# Swap by swap: a minibinder for an SCP2 domain-containing protein

The target is an SCP2 domain-containing protein from Alphaproteobacteria.

Target sequence: MIDRFQDIQAWLEDQPHLLRLGRLFSETVLIEVEGEEIYLTFEKGRIVSVEAGPSRKTPWRFALRTDAEALEQFWQARPAPGFHDIFGLAKIGRGRIDGDILCLVKNLRFFKEVMALARHTEEGVA

Starting minibinder: QNYSEEEKKLLKRLQRIALSEDDEEEALEEFEEALEENGFDTEDMKEEFEFLRIYFKKQLENQ

Here is the predicted structure of the unmutated complex.
């Protein structure tokens, strides 16, 4: 799981519109997937650290808690209905947000698009 | 969480919009307007607004 977020970290560097959109975002986000903890530390819209937990010392601003199947569906090139949007996971009971909701609301589009960077491209002949 | 007075006002406004019984399209426009007035770029935020409704409704149920 952590290698997908390391890919996101690398691909974000090639997304000038996201770097601009998130330029005021400098927080740590916790991604928890069935008990596996991944800490994403942002500085001015760049992911500067991807660290595996558990860690009782690492503060985080908000957390997304989900399951591996839901997240893998979200990352499919053509996700099933209800899995296309990371916030949509909460609507179908497969995702939960904890922590600073206003921080998340201020950065909804940025976080949504960053999480989608790991989405698979369509393979083969179209 | 230590919010400024401006942030508290925004949060209360967003909560009020999310829990309103207004027409869904009007509520979405109010949500986007609230974010724009606070300097956020907003376009096509229907999914984000629906998430926020779920979030605040659950908050009320847990009180």
């Amino acid at each position: 799981m952590i290698d997908r977020f390391q890919d996101i970290q690398a691909w974000l560097e090639d997304q000038p519109h996201l770097l601009r959109l998130g330029r005021l975002f400098s927080e740590t986000v916790l991604i928890e997937v069935e008990g596996e903890e991944i800490y994403l530390t942002f500085e001015k819209g760049r992911i500067v650290s991807v660290e595996a937990g558990p860690s009782r010392k690492t503060p985080w601003r908000f957390a997304l808690r989900t399951d591996a199947e839901a997240l893998e569906q979200f990352w499919q090139a053509r996700p099933a209905p209800g899995f296309h949007d990371i916030f949509g996971l909460a609507k179908i009971g497969r995702g939960r947000i904890d922590g600073d909701i206003l921080c998340l609301v201020k950065n909804l589009r940025f976080f949504k698009e960053v999480m989608a960077l790991a989405r698979h491209t369509e393979e083969g002949v179209a | 969480q230590n919010y400024s007075e401006e942030e508290k006002k925004l949060l209360k406004r967003l909560q009020r919009i999310a829990l309103s019984e207004d027409d869904e399209e009007e509520a979405l426009e109010e949500f986007e307007e609230a974010l724009e007035e606070n300097g956020f770029d907003t376009e096509d935020m229907k999914e984000e607004f629906e998430f926020l409704r779920i979030y605040f409704k659950k908050q009320l149920e847990n009180q």

All structures here are computed rather than measured, as is every verdict on whether a swap helps, harms or preserves binding.

## Trial 1: E48->F and E50->I

When E48->F and E50->I are applied, binding is expected to stay about the same, so the starting design remains the parent sequence.

Both glutamates sit in the binder's third helix. E48 forms a salt bridge with target K112 but lies close to the like-charged target D85. F48 gives up both interactions and extends its hydrophobic contacts to target L104 and V105. I50 still touches target K91 but cannot pair with its charge as E50 does. The gains may simply offset the lost salt bridges.

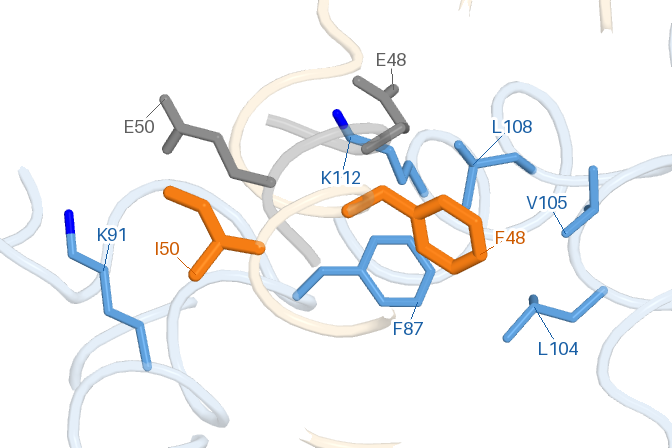
E48->F and E50->I, with old side chains in gray, new ones in orange, and target F87, K91, L104, V105, L108 and K112 in blue. Only one of the repeated predictions is pictured each time, with dashes for its possible hydrogen bonds; the text counts only contacts that most of the models share.

## Trial 2: E7->W and Y55->Q

The variant with E7->W and Y55->Q is predicted to bind far more weakly than the parent sequence and is dropped.

In the binder's first helix, E7 rests against target L102 and pairs with target K106, while Y55 in the third helix covers target I101. The variant cannot be placed reliably on the target, so its contacts are unknown. Losing either the charge pair or the aromatic cover could be responsible.

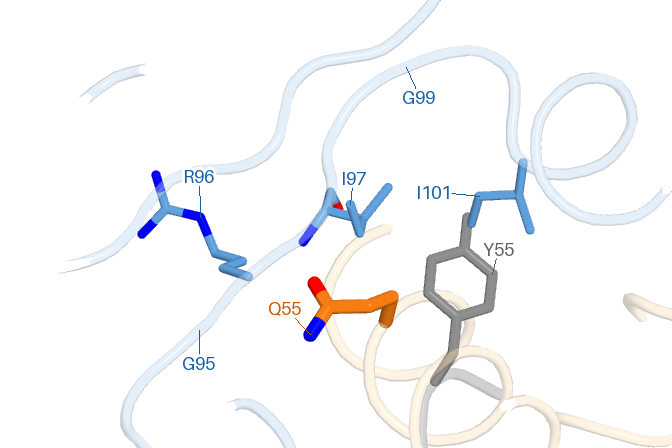
Y55->Q, with target G95, R96, I97, G99 and I101.

## Trial 3: L14->R and E50->Y

According to the structural model, L14->R with E50->Y decreases predicted binding, and neither swap is kept.

L14, in the first helix, only grazes target L102 and V105. Arginine would bring a charge near those hydrophobic side chains, and tyrosine cannot replace E50's salt bridge to target K91. Both explanations are tentative because the variant's binding position is uncertain.

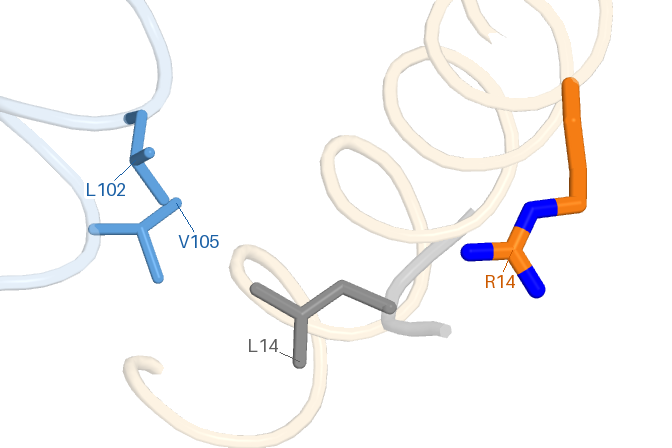
L14->R near target L102 and V105, with the variant overlaid on the parent sequence's pose.

## Trial 4: E43->I and Y55->F

With E43->I and Y55->F applied, predicted binding is essentially unchanged, and the parent sequence stays.

Binder loop residue E43 has a backbone hydrogen bond with target R109, whereas I43 makes no lasting contact. F55 keeps the contact with target I101 and adds target I97. This suggests that the ring at position 55 matters more than its hydroxyl.

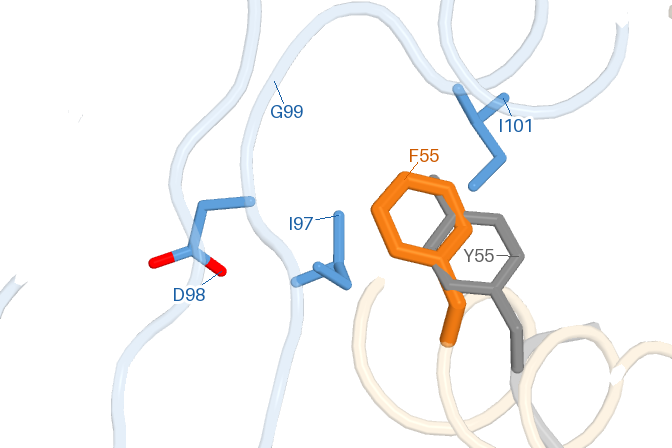
Y55->F, with target I97, D98, G99 and I101.

## Trial 5: E47->D and K58->Q

The variant with E47->D and K58->Q is expected to bind far more strongly, and it becomes the parent sequence.

Both swaps are in the third helix. E47 lies against the acidic target D85, while the shorter D47 forms a salt bridge with target K112, which binder E48 gives up. K58 has no steady partner, but Q58 hydrogen-bonds to the backbone of target G95.

Elsewhere, binder Y3 trades its hydrogen bond to target D100 for one to the backbone of target G99. Binder L11 and F40 gain contacts with target I101 and L102, respectively, and E7 loses its salt bridge. The interface seems to settle into a better fit, though neither swap can be credited alone.

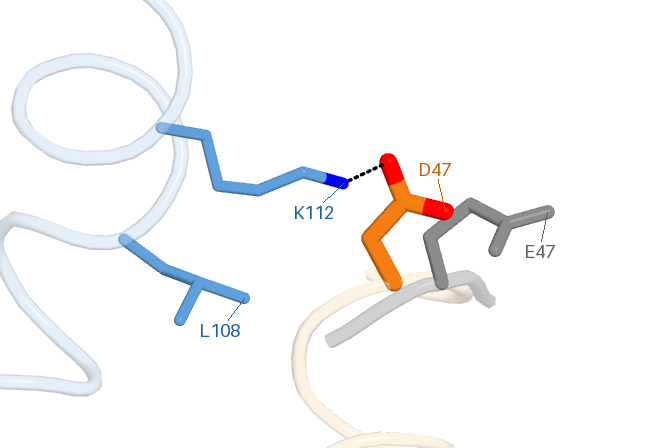
E47->D near target L108 and K112, with the old binder overlaid on the new pose.

## Trial 6: Y3->Q and D44->R

In the model, Y3->Q with D44->R sharply decreases predicted binding, so the pair is discarded.

Both are binder loop positions. Y3 hydrogen-bonds to the backbone of target G99 and I101 and leans on target D100 and L102, while D44 has a backbone hydrogen bond with target R109. Neither replacement holds a steady contact, and binder D47 loses its salt bridge. Glutamine probably cannot stand in for the tyrosine ring, and R44 may be repelled by target R109.

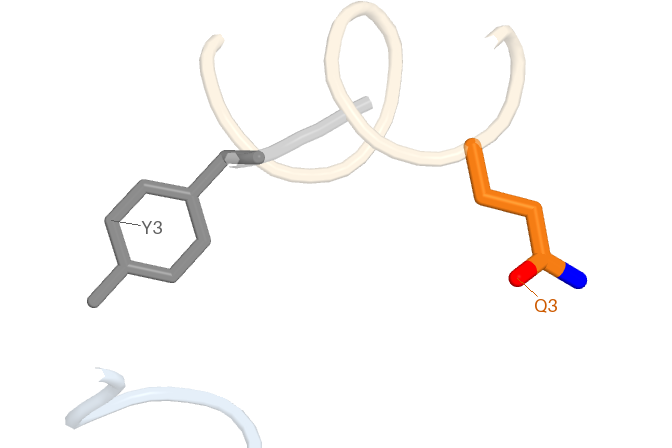
Y3->Q, with the old binder overlaid on the new pose and no target residue near enough to draw.

## Trial 7: L10->F and I54->A

When L10->F and I54->A are applied, binding is predicted to weaken greatly. The parent sequence stands.

In the first helix, F10 touches target L102 just as leucine does. In the third, I54 spans target A90 and K91, but alanine reaches only K91. Binder Y3 also loses its bond to target G99, and F40 comes off target L102. Extra bulk at one site and a gap at the other may unsettle the fit.

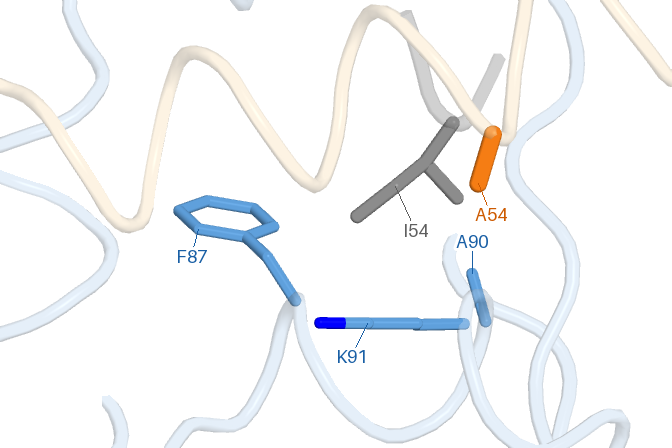
I54->A, with target F87, A90 and K91.

## Trial 8: L14->I and F51->Y

The variant with L14->I and F51->Y is expected to bind much less well than the parent sequence and is set aside.

Binder position 14 hardly reaches target L102 either way. F51, in the third helix, nestles among target F87, I97, L104, V105 and L108. Y51 keeps only I97 of these, shifting toward target A90 and I101, and binder Y3, L11 and F40 lose the contacts gained in trial 5. A likely cause is that a hydroxyl is costly to bury in such a nonpolar patch.

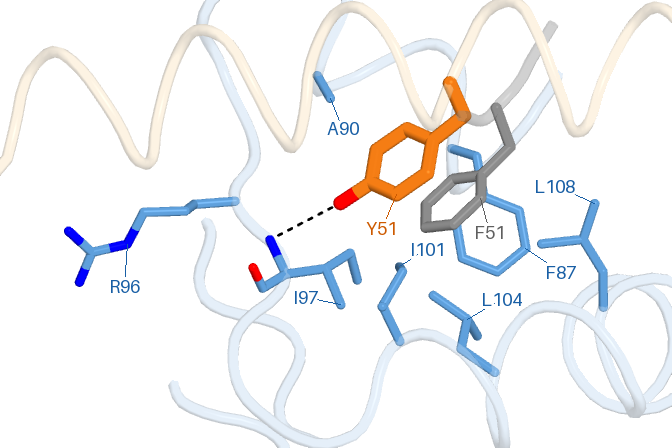
F51->Y among target F87, A90, I97, I101, L104 and L108.

## Trial 9: D22->P and E48->I

According to the model, D22->P with E48->I increases predicted binding, and both swaps join the parent sequence.

E48 lies against target V105 and L108. I48 touches only V105, but it removes a charge from that hydrophobic surface. Unlike in trial 1, there is no longer a salt bridge to lose here. Binder Q58 also gains a hydrogen bond to the backbone of target I97. Loop position 22 has no steady target contact before or after, so any benefit from proline is presumably indirect, perhaps through a stiffer loop.

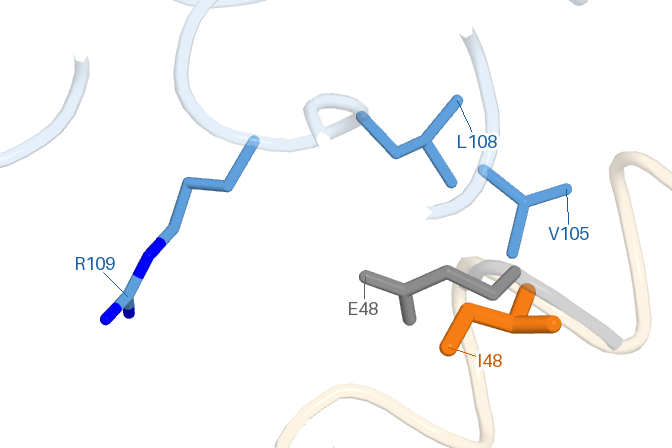
E48->I, with target V105, L108 and R109.

## Trial 10: D44->W and Q58->Y

With D44->W and Q58->Y applied, binding is expected to weaken, so neither is carried forward.

W44 still touches target R109 but lacks the salt bridge that D44 can form with it. Q58 lies along target R96 and bonds to the backbone of target I97, whereas Y58 merely brushes R96. The larger rings apparently fail to make up for the lost polar interactions.

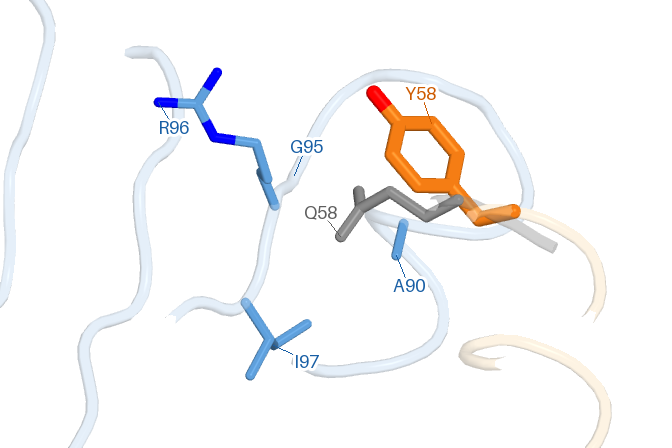
Q58->Y, with target A90, G95, R96 and I97.

## Trial 11: E26->K and N62->D

The variant with E26->K and N62->D is predicted to bind more strongly and takes over as the parent sequence.

Near the end of the third helix, N62 already touches target R96. Aspartate has nearly the same shape and turns that contact into a salt bridge, a plausible source of the gain. Position 26, in the second helix, has no steady target contact, though an indirect contribution cannot be excluded.

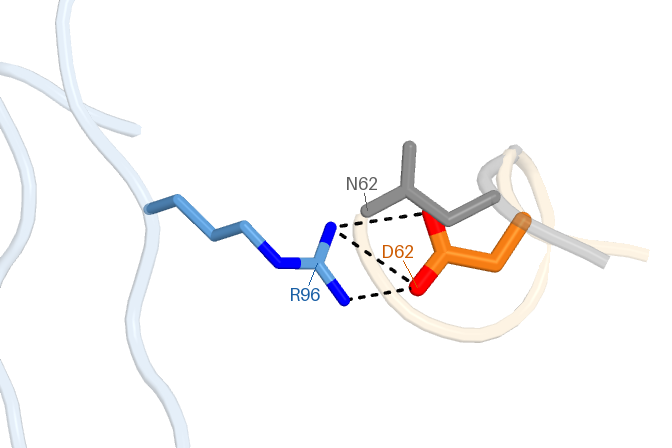
N62->D beside target R96.

## Trial 12: L11->Y and D62->Q

In the structural model, L11->Y with D62->Q lowers predicted binding, leaving the parent sequence in place.

L11, in the first helix, touches target I101 and L102, but the bulkier tyrosine keeps only I101. Q62 stays against target R96 without a salt bridge. That fits a benefit from negative charge at position 62, although the two losses cannot be separated.

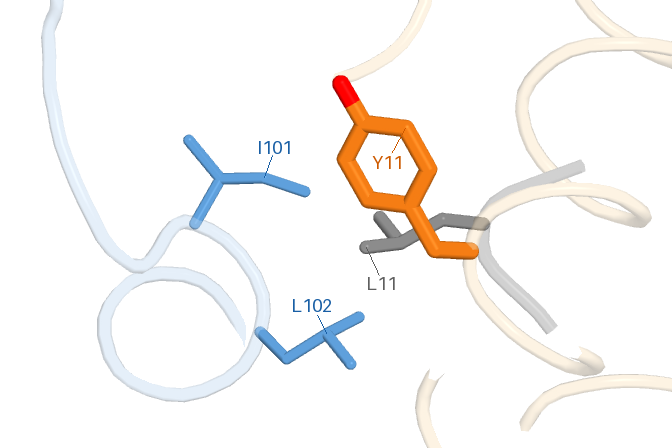
L11->Y, with target I101 and L102.

## Trial 13: E7->F and D62->E

When E7->F and D62->E are applied, modelled binding falls steeply, and the pair is dropped.

E62 preserves the salt bridge with target R96, but its longer side chain brings negative charge close to target D98. F7 keeps touching target L102, while binder Y3 loses its own contact there. Repulsion at one end and a displaced Y3 at the other could both contribute.

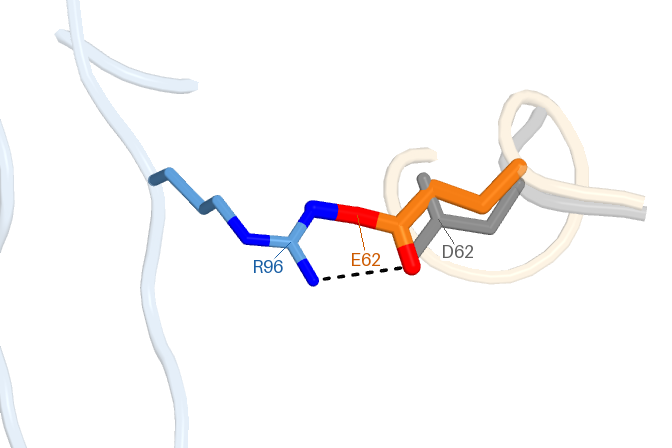
D62->E beside target R96.

## Trial 14: L14->Y and I54->V

The variant with L14->Y and I54->V is expected to bind far more weakly than the parent sequence and is not kept.

Y14 makes fuller contact with target L102, while binder F40 loses its contact with that residue. V54 touches target A90 and K91, as isoleucine does. Crowding around L102 is possible, but these small changes do not explain so large a drop.

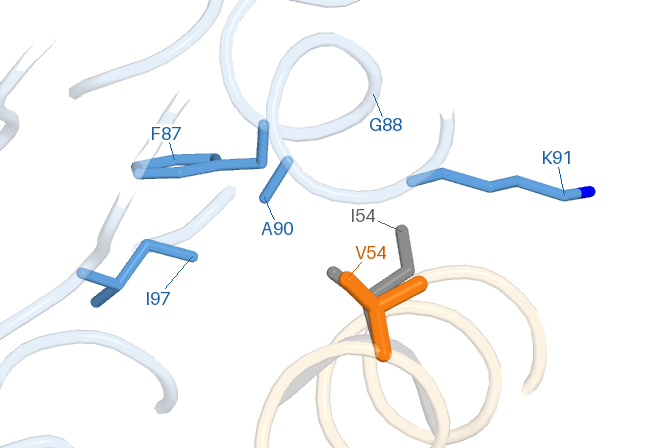
I54->V, with target F87, G88, A90, K91 and I97.

## Trial 15: F51->M and I54->W

According to the model, F51->M with I54->W decreases predicted binding, so the parent sequence holds.

M51 reaches the same hydrophobic target residues as phenylalanine. W54 touches target K91 but not A90, and binder E50 loses its salt bridge to K91. Tryptophan may be too large here, although flexible methionine could also fill its site less snugly than a ring.

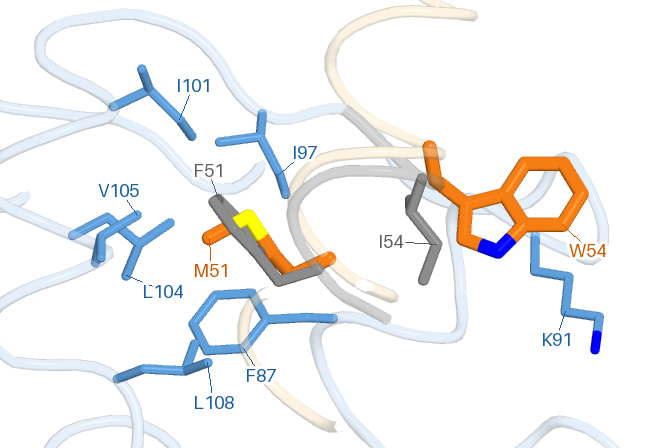
F51->M and I54->W, with target F87, K91, I97, I101, L104, V105 and L108.

## Trial 16: Y3->T and Q58->W

With Y3->T and Q58->W applied, binding is predicted to weaken severely, and both swaps are discarded.

T3 retains none of the tyrosine's steady contacts. W58 touches target A90 and R96 but loses the hydrogen bond to target I97. Both swaps remove bonds to the target's backbone, which probably accounts for much of the loss.

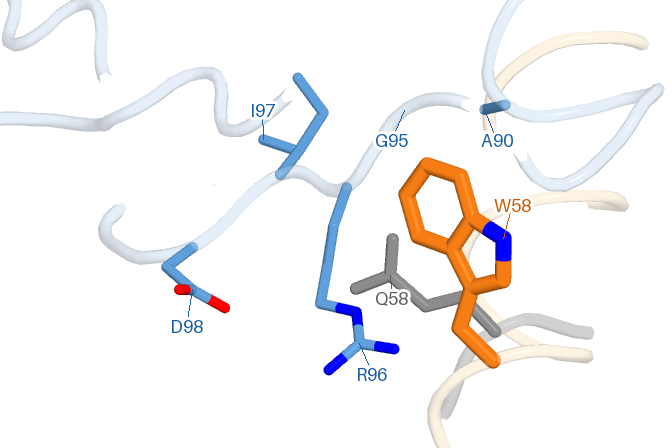
Q58->W, with target A90, G95, R96, I97 and D98.

## The resulting design

The best design comes from trial 11. It carries D22->P, E26->K, E47->D, E48->I, K58->Q and N62->D, and is predicted to bind far better than the start, with a confidently modelled interface.

Final sequence: QNYSEEEKKLLKRLQRIALSEPDEEKALEEFEEALEENGFDTEDMKDIFEFLRIYFKQQLEDQ

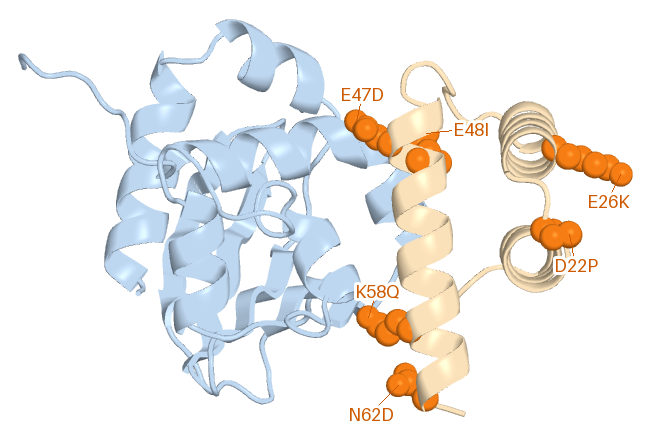
The final complex, with the target in pale blue, the binder in pale orange and side chains that differ from the start as orange spheres.

## What this target wants from a binder

Because all swaps come in pairs, preferences at single positions are inferences.

The predictions favor a hydrophobic center, with binder F51 against target F87, I97, I101, L104, V105 and L108. Around it, they favor isoleucines at binder positions 48 and 54 and an aromatic ring at 55. Binder L10, L11 and F40 cover target L102.

At the edges, they favor hydrogen bonds to the target's backbone, from binder Y3 to G99 and I101 and from binder Q58 to I97. They also favor acids facing the target's basic residues: binder D47, E50 and D62 pair with target K112, K91 and R96, respectively, and the short aspartate appears best at 62.

The predictions argue against replacing binder Y3, adding a hydroxyl at 51, shrinking or enlarging I54, or putting bulky aromatics at 7, 10, 11, 14, 44 or 58.